# Tuning a minibinder against a Eubacterium zinc ribbon domain-containing protein

The target is a zinc ribbon domain-containing protein from Eubacterium.

Target sequence, possibly a single domain: MFDTVQELLEANSKVVQKNPSHCLVGKLFCESCKQRMAHSYRGRPKYYCKTRYYESDNTGCVTSVLDETLEQIVIDEFNHIQENRIDAQKIFQEQEAQRMLRINQYEDKIRELHVIKNSYDSKVMAYYEAYREGTMSQQEYLDGRDSYILLQAKVDQDINDANEKLKELRREEVIGLEVFSFEGNGMRLKELTRALIEQLVERIVVGEEMIEVEWKFRG

Starting binder: MSEKEEAEEIGKQLVQQLEDMKKSGKYDEKEANPIIYEIFVLAKKYGSEQIIIQLLLFVLRLN

Predicted starting complex, target first:
Amino acid sequence: MFDTVQELLEANSKVVQKNPSHCLVGKLFCESCKQRMAHSYRGRPKYYCKTRYYESDNTGCVTSVLDETLEQIVIDEFNHIQENRIDAQKIFQEQEAQRMLRINQYEDKIRELHVIKNSYDSKVMAYYEAYREGTMSQQEYLDGRDSYILLQAKVDQDINDANEKLKELRREEVIGLEVFSFEGNGMRLKELTRALIEQLVERIVVGEEMIEVEWKFRG
Amino acid sequence: MSEKEEAEEIGKQLVQQLEDMKKSGKYDEKEANPIIYEIFVLAKKYGSEQIIIQLLLFVLRLN
């Protein structure tokens, strides 16, 4: 019973966690000794070289680097690489302008269909008046009326179809994902995720005076 | 197949359309930009990083 409750609490905590420091686990290596760097949550979260930690006279191995420093370097370098490859602001503005044009076109179409529908109503009324005055036979009136009823039904269907299209077009505009935004000339990354790191980063090499990100797409 | 999985398959097909345009030498922003926008719409609607990452891999190769 107790172990089952503990397992559920651990599973739930993993689902809630959104910490970017989990994104980089297993990706960091010391330039000097080539070993995978260890992680510590003690104090400010950081990666450190175990070799430097245990070998006091070792030179060239990095002591530590903060998670937040690494994360910002990866974000900044990614945003520099992808900058100007697409004009995201232009794409967004052009598609929203086209959406507004389509809305206006369907609104105009509906107004035109209502004019047509009203003209059919006027025609049916004119036929009824001619029948009442004796200038049109009953059969001529009924045949004319029935043909305009069919035309009115088609117009009503076209109005309904156009209104359905307007409903779809009037939805709220698209905004970027929380992790990405359309800003300036690119798809700007705001936060790291594990999915991004697994797909885009081969490794990160950390030295005393350098941090180098090895990207999977540059190899 | 869930709605998210269906959207991810559609997103993959849209990225493939962009790749085909590039390979054929007919890549044109006027035709590509609506497709890029549609990929973003799908990714936002379903909260799919997978769809966005596929687009990013295409974008990073545009030069």
């Amino acid at each position: 019973m107790f172990d089952t409750v503990q397992e559920l609490l651990e599973a739930n905590s993993k689902v809630v966690q959104k910490n970017p420091s989990h994104c980089l686990v297993g990706k960091l290596f010391c330039e000097s000794c080539k070993q995978r760097m260890a992680h510590s949550y003690r104090g400010r979260p950081k990666y450190y070289c175990k070799t430097r930690y245990y070998e006091s006279d070792n030179t060239g191995c990095v002591t530590s680097v903060l998670d937040e420093t690494l994360e910002q370097i990866v974000i900044d370098e990614f945003n520099h690489i992808q900058e100007n490859r697409i004009d995201a602001q232009k794409i967004f503005q052009e598609q929203e302008a086209q959406r507004m044009l389509r809305i206006n076109q369907y609104e105009d179409k509906i107004r035109e269909l209502h004019v047509i529908k009203n003209s059919y109503d006027s025609k049916v009324m004119a036929y009824y008046e001619a029948y009442r005055e004796g200038t049109m036979s009953q059969q001529e009136y009924l045949d004319g009326r029935d043909s305009y009823i069919l035309l009115q039904a088609k117009v009503d269907q076209d109005i309904n179809d156009a209104n359905e299209k307007l409903k779809e077009l009037r939805r709220e505009e698209v905004i970027g994902l929380e992790v990405f935004s359309f800003e300036g000339n690119g798809m700007r990354l705001k936060e790291l995720t594990r999915a991004l790191i697994e797909q885009l980063v081969e490794r990160i090499v950390v030295g005393e005076e350098m941090i180098e990100v090895e990207w999977k797409f540059r190899g | 197949m869930s709605e998210k999985e269906e959207a991810e398959e559609i997103g993959k097909q849209l990225v493939q359309q962009l790749e085909d345009m590039k390979k054929s030498g007919k890549y044109d922003e006027k035709e590509a930009n609506p497709i890029i926008y549609e990929i973003f719409v799908l990714a936002k609607k379903y909260g799919s990083e997978q769809i966005i990452i596929q687009l990013l891999l295409f974008v990073l190769r545009l030069n």

None of these binders has been made or tested, so every structure and binding effect is a computed prediction.

## Round 1: I53L

With I53L, the binder is predicted to hold the target about as tightly as before. In binder helix 3, I53 rests against target A195, L196 and Q199, whereas leucine meets Q199 and L200. This surface seems to accept either hydrophobic shape. The starting design remains the template, meaning the best design so far, on which each new mutation is made.

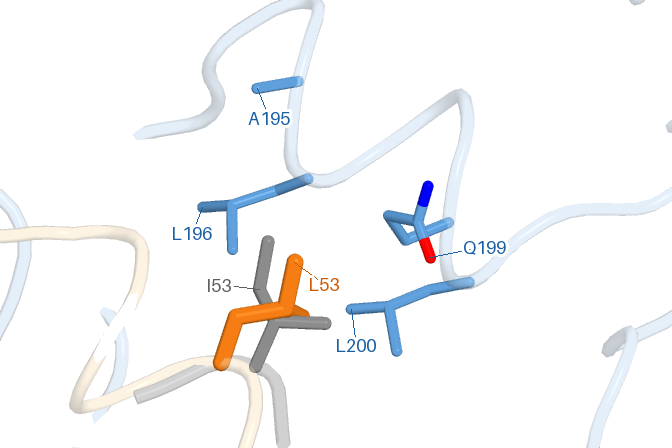
I53L beside target A195, L196, Q199 and L200, with the old side chain gray, the new one orange and target residues blue. Dashes in these pictures mark polar contacts in a single prediction; a bond that most other predictions lack is treated as absent in the text.

## Round 2: L56R

Here L56R sharply lowers predicted binding. L56, on helix 3, sits among target F78, F180 and M187, and with arginine the binder can no longer be placed reliably. The likely cause is the cost of burying a charge among nonpolar side chains that cannot compensate for it. Leucine stays.

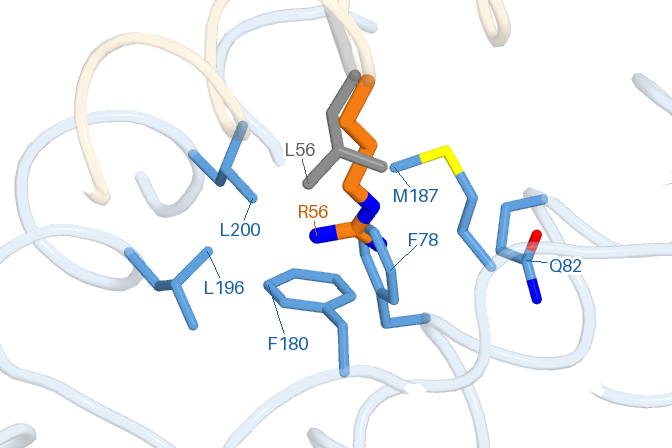
L56R overlaid on the template's pose, among target F78, F180, M187 and their neighbors.

## Round 3: L55I

The predicted consequence of L55I is weakened binding. L55, also on helix 3, touches target M187, but isoleucine finds no lasting contact, and binder Y37 loses target I91. Moving the branch closer to the backbone may leave the side chain badly shaped to reach M187. The mutation is dropped.

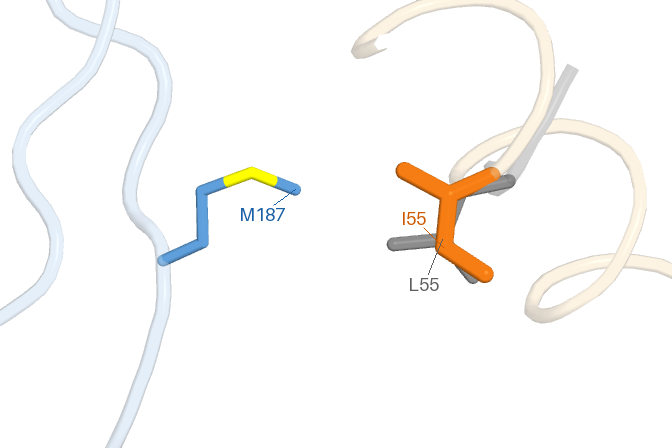
L55I beside target M187.

## Round 4: N33W

The modelled complex bearing N33W is likely looser than the template's. On helix 2, N33 leans on target I91, and tryptophan extends that contact to K90 and E94. Some neighbors gain contacts too, but binder E29 loses its salt bridge to target K90, and binder P34 and I36 part from target Q95 and I86. The large ring may disturb more than it adds, and asparagine is kept.

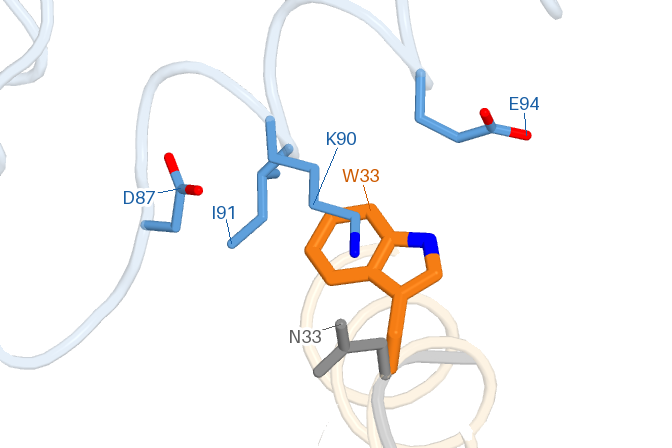
N33W near target D87, K90, I91 and E94, with the template overlaid on the new pose.

## Round 5: K44E

K44E, placed in the template, seems favorable to predicted binding. K44, on helix 2, only grazes target V174, I175 and L177. Glutamate forms a salt bridge with target R171 and lies against L177, while its backbone hydrogen-bonds to those of I175 and G176. Binder V41 also gains target R171, and binder K45 makes a backbone bond to target I175.

Reversing the charge near an arginine plausibly lets this target loop settle against the helix. K44E enters the template.

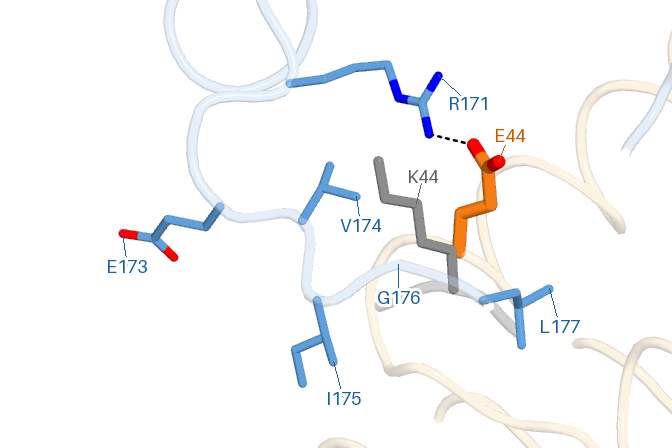
K44E with target R171 and the stretch from E173 to L177.

## Round 6: V41I

V41I is tried, and modelled binding holds steady. Valine and isoleucine at this helix 2 position both lie against target R171, so the extra carbon finds no new partner. The template keeps valine.

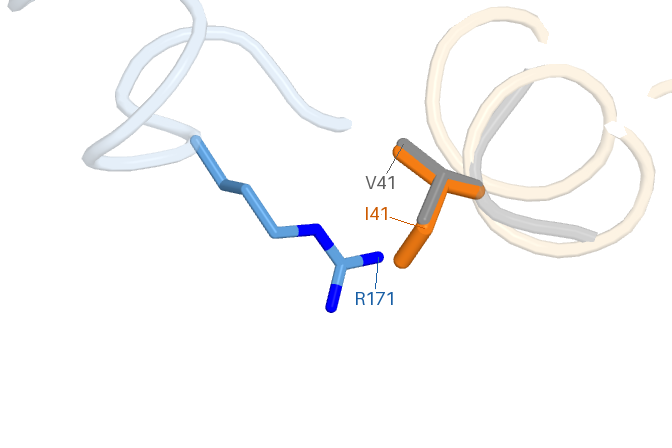
V41I beside target R171.

## Round 7: F40N

With F40N, the binder is predicted to bind far less tightly. F40, on helix 2, meets the ring of target F182, while the asparagine variant has no dependable bound arrangement. A small polar amide probably cannot replace that broad nonpolar surface. Phenylalanine stays.

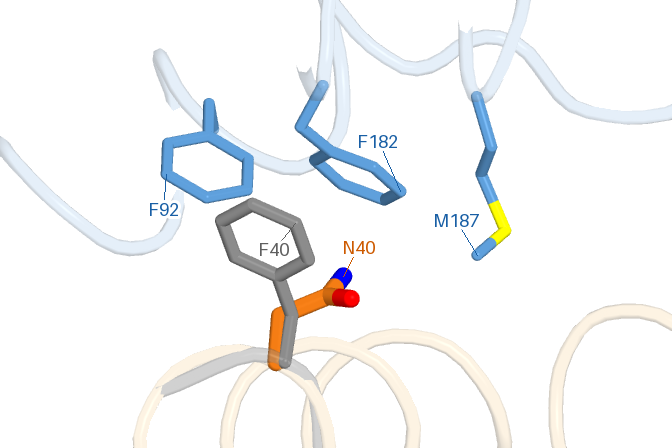
F40N overlaid on the template's pose, near target F92, F182 and M187.

## Round 8: Y46R

Here Y46R keeps predicted binding steady. Both side chains merely brush target I175 from helix 2, which may be why so different a residue is tolerated. Small contact gains and losses elsewhere bring no clear benefit, and the template is unchanged.

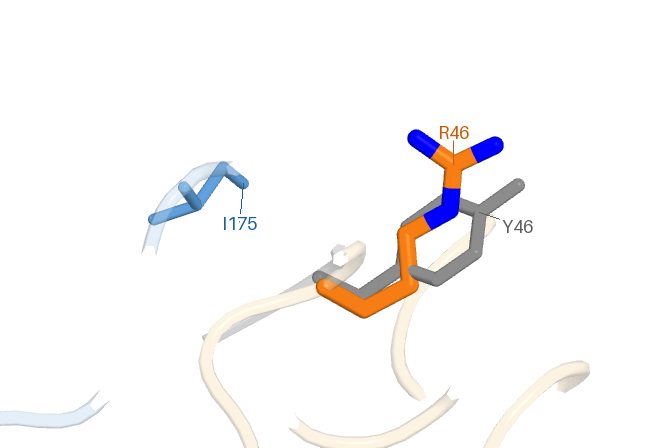
Y46R beside target I175.

## Round 9: F40E

The computed consequence of F40E is greatly weakened binding. As with asparagine, removing the ring that meets target F182 leaves the binder's placement uncertain. A neutral and a charged replacement both fare badly, suggesting that the shared problem is the loss of hydrophobic bulk. F40 is retained.

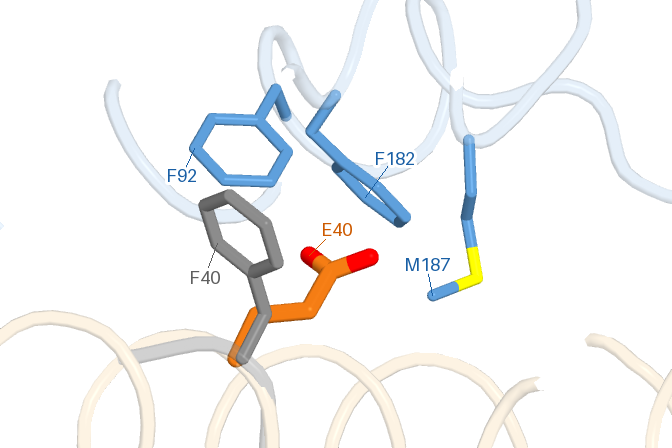
F40E overlaid on the template's pose, near target F92, F182 and M187.

## Round 10: E6K, V41I and L56V

The complex bearing E6K, V41I and L56V is predicted to be tighter than the template's. Position 6, on helix 1, has no persistent target contact before or after. I41 still meets target R171, and V56 keeps leucine's partners, target F78, F180 and M187. Binder E29 loses its salt bridge to target K90.

These contacts do not explain the gain. V41I alone is neutral and the others are never tried singly, so no one mutation earns the credit. All three enter the template.

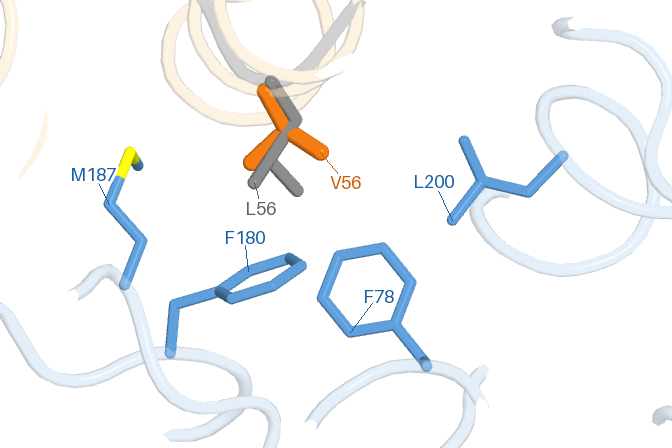
L56V among target F78, F180, M187 and L200.

## Round 11: I52M

I52M seems inconsequential for predicted binding. From helix 3, methionine reaches the same target residues as isoleucine: L177, F180 and M187. The patch apparently accommodates a flexible hydrophobic chain as well as a branched one. Isoleucine remains.

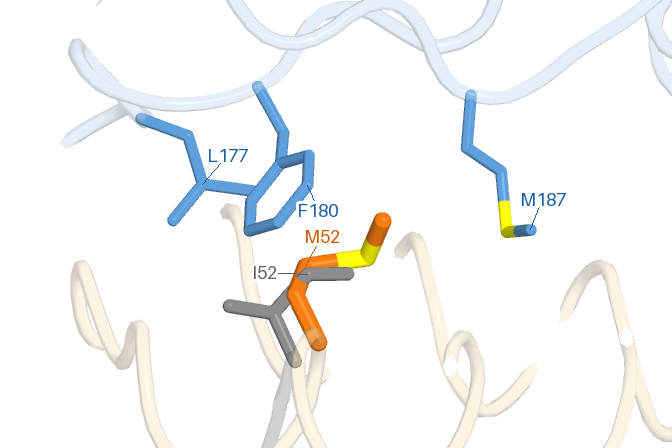
I52M against target L177, F180 and M187.

## Round 12: N63Q

When N63Q is tried, computed binding stays about level. At the binder's C-terminus, asparagine hardly reaches target R85, whereas the longer glutamine rests on it. A contact at a potentially mobile chain end may be worth little. The mutation is not kept.

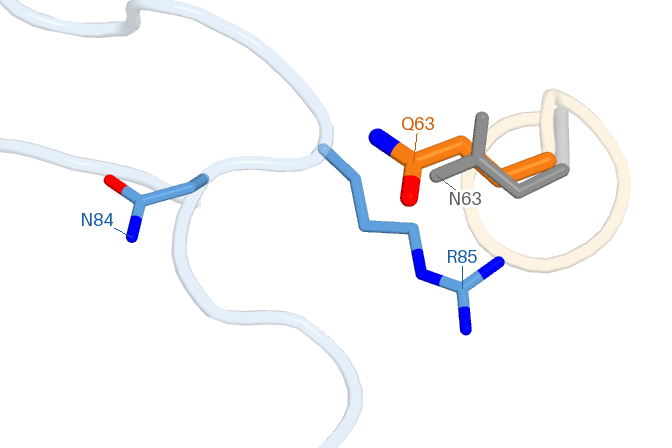
N63Q near target N84 and R85.

## Round 13: L62A

With L62A, the binder is expected to bind more tightly. In the terminal loop, L62 only skims target R85 and I86, while alanine makes a backbone-to-backbone hydrogen bond with target F217. A smaller side chain may let the main chain approach.

Contacts shift elsewhere too: binder E29 regains target K90, binder A43 and E49 meet target L177, and E49 leaves target T193. Binder L60 also loses a backbone hydrogen bond to target R85. The benefit may therefore not be purely local. L62A joins the template.

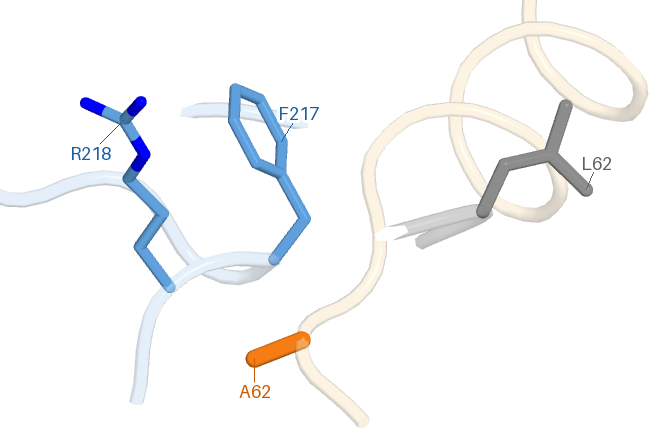
L62A near target F217 and R218, with the previous template overlaid on the new pose.

## Round 14: Y37R

Here Y37R lowers predicted binding severely. Y37, on helix 2, lies against target I91, F92 and Q95 and hydrogen-bonds to E96. Arginine keeps I91 and Q95 and forms a salt bridge with target E94, but gives up F92 and E96. Binder P34, I36 and I41 lose contacts as well. The new charge pair apparently cannot replace tyrosine's combination of ring and hydroxyl, and Y37 stays.

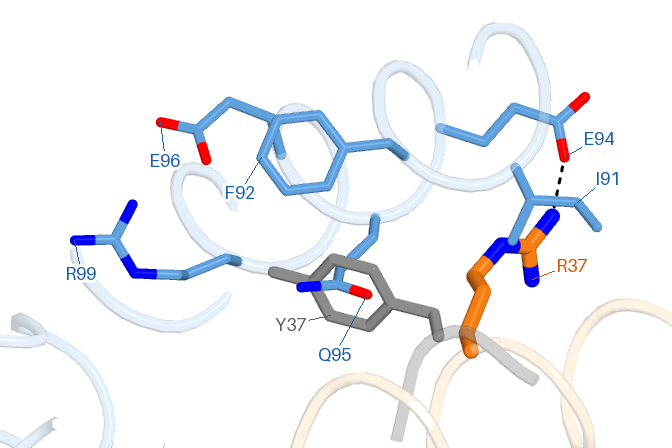
Y37R among target I91, F92, E94, Q95, E96 and R99.

## Round 15: A62Y

The modelled consequence of A62Y is weaker binding. The backbone bond to target F217 disappears, and tyrosine finds no stable partner. Binder A43 and E49 leave target L177, with E49 returning to target T193. This partly reverses round 13, supporting the inference that position 62 benefits from being small. Alanine is kept.

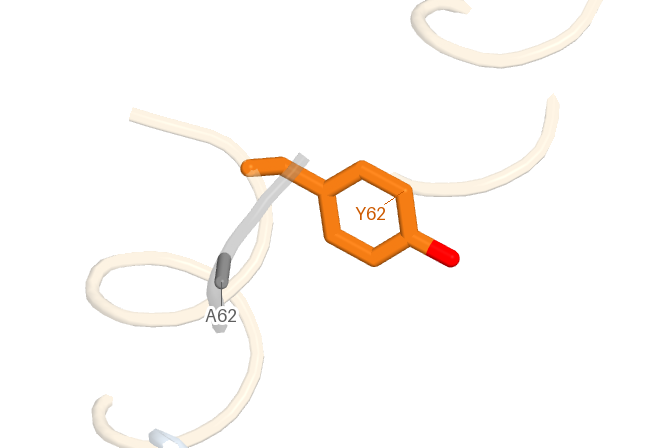
A62Y with the template overlaid on the new pose and no target residue close enough to draw.

## Round 16: S48Q

The predicted complex bearing S48Q is much looser than the template's. In the loop between helices 2 and 3, both residues make only glancing contact with target L177, so direct contacts do not explain the drop. Elsewhere, binder E29, Y37 and E49 lose their links to target K90, I91 and the F180 backbone, respectively. Serine may help shape the turn that aligns the helices, and it remains.

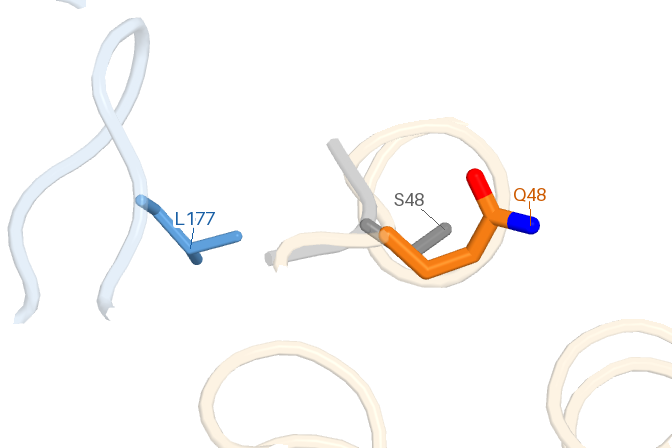
S48Q beside target L177.

## Round 17: N33V

N33V seems strongly unfavorable to predicted binding. Valine touches target I91 just as asparagine does, so the local contact offers no explanation. Farther away, binder E49 loses target L177 and its bond to the F180 backbone, and binder I53 loses target F180. Together with N33W, this hints that a small polar residue suits the position better than a hydrophobic one. The mutation is dropped.

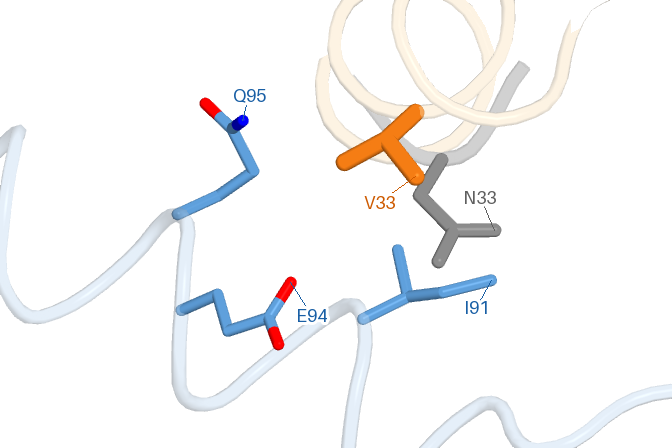
N33V near target I91, E94 and Q95.

## Round 18: A43L

A43L is tried, and modelled binding drops steeply. The methyl group of A43, on helix 2, sits against target L177, and the leucine variant yields no trustworthy placement. There is probably too little room for the larger side chain. Alanine stays.

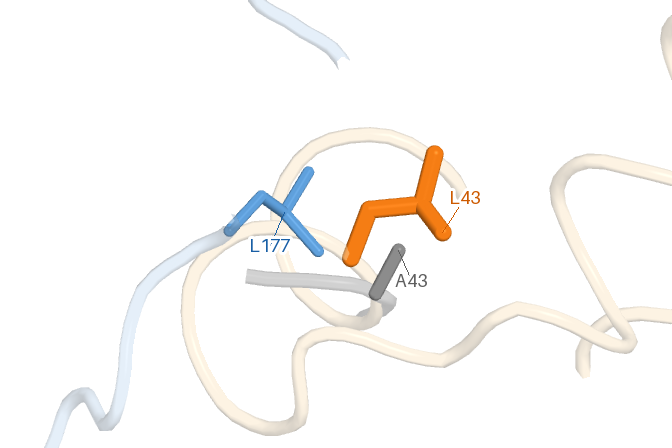
A43L overlaid on the template's pose, beside target L177.

## The final design

The best design carries E6K, V41I, K44E, L56V and L62A. It is predicted to bind far better than the starting binder, and its interface is modelled with confidence.

Final sequence: MSEKEKAEEIGKQLVQQLEDMKKSGKYDEKEANPIIYEIFILAEKYGSEQIIIQLVLFVLRAN

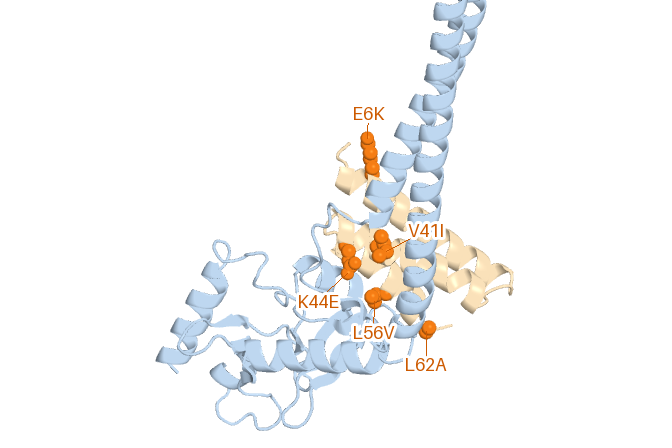
The whole final complex, with the target pale blue, the binder pale orange and the side chains that differ from the start as orange spheres.

## What this target wants from a binder

The predictions favor a hydrophobic face on helix 3, where binder I52, I53, L55, V56, L57, V59 and L60 cover a target surface that includes F78, F180, M187 and L200. Related nonpolar residues are tolerated at 52, 53 and 56, but 55 prefers leucine to isoleucine. On helix 2, they favor aromatics: Y37 against target I91, F92 and Q95, with a hydrogen bond to E96, and F40 against target F182.

Around this core, the models favor glutamate at binder position 44, pairing with target R171 alongside backbone bonds to I175 and G176. In the final complex, binder E49 also bonds to the target backbone from E178 to F180. Small residues do best at binder positions 43 and 62 (alanine), 48 (serine) and 33 (asparagine).

The changes to avoid, by these predictions, are arginine at 37 or 56, polar replacements for F40, hydrophobic replacements for N33, and added bulk at 43, 48 or 62.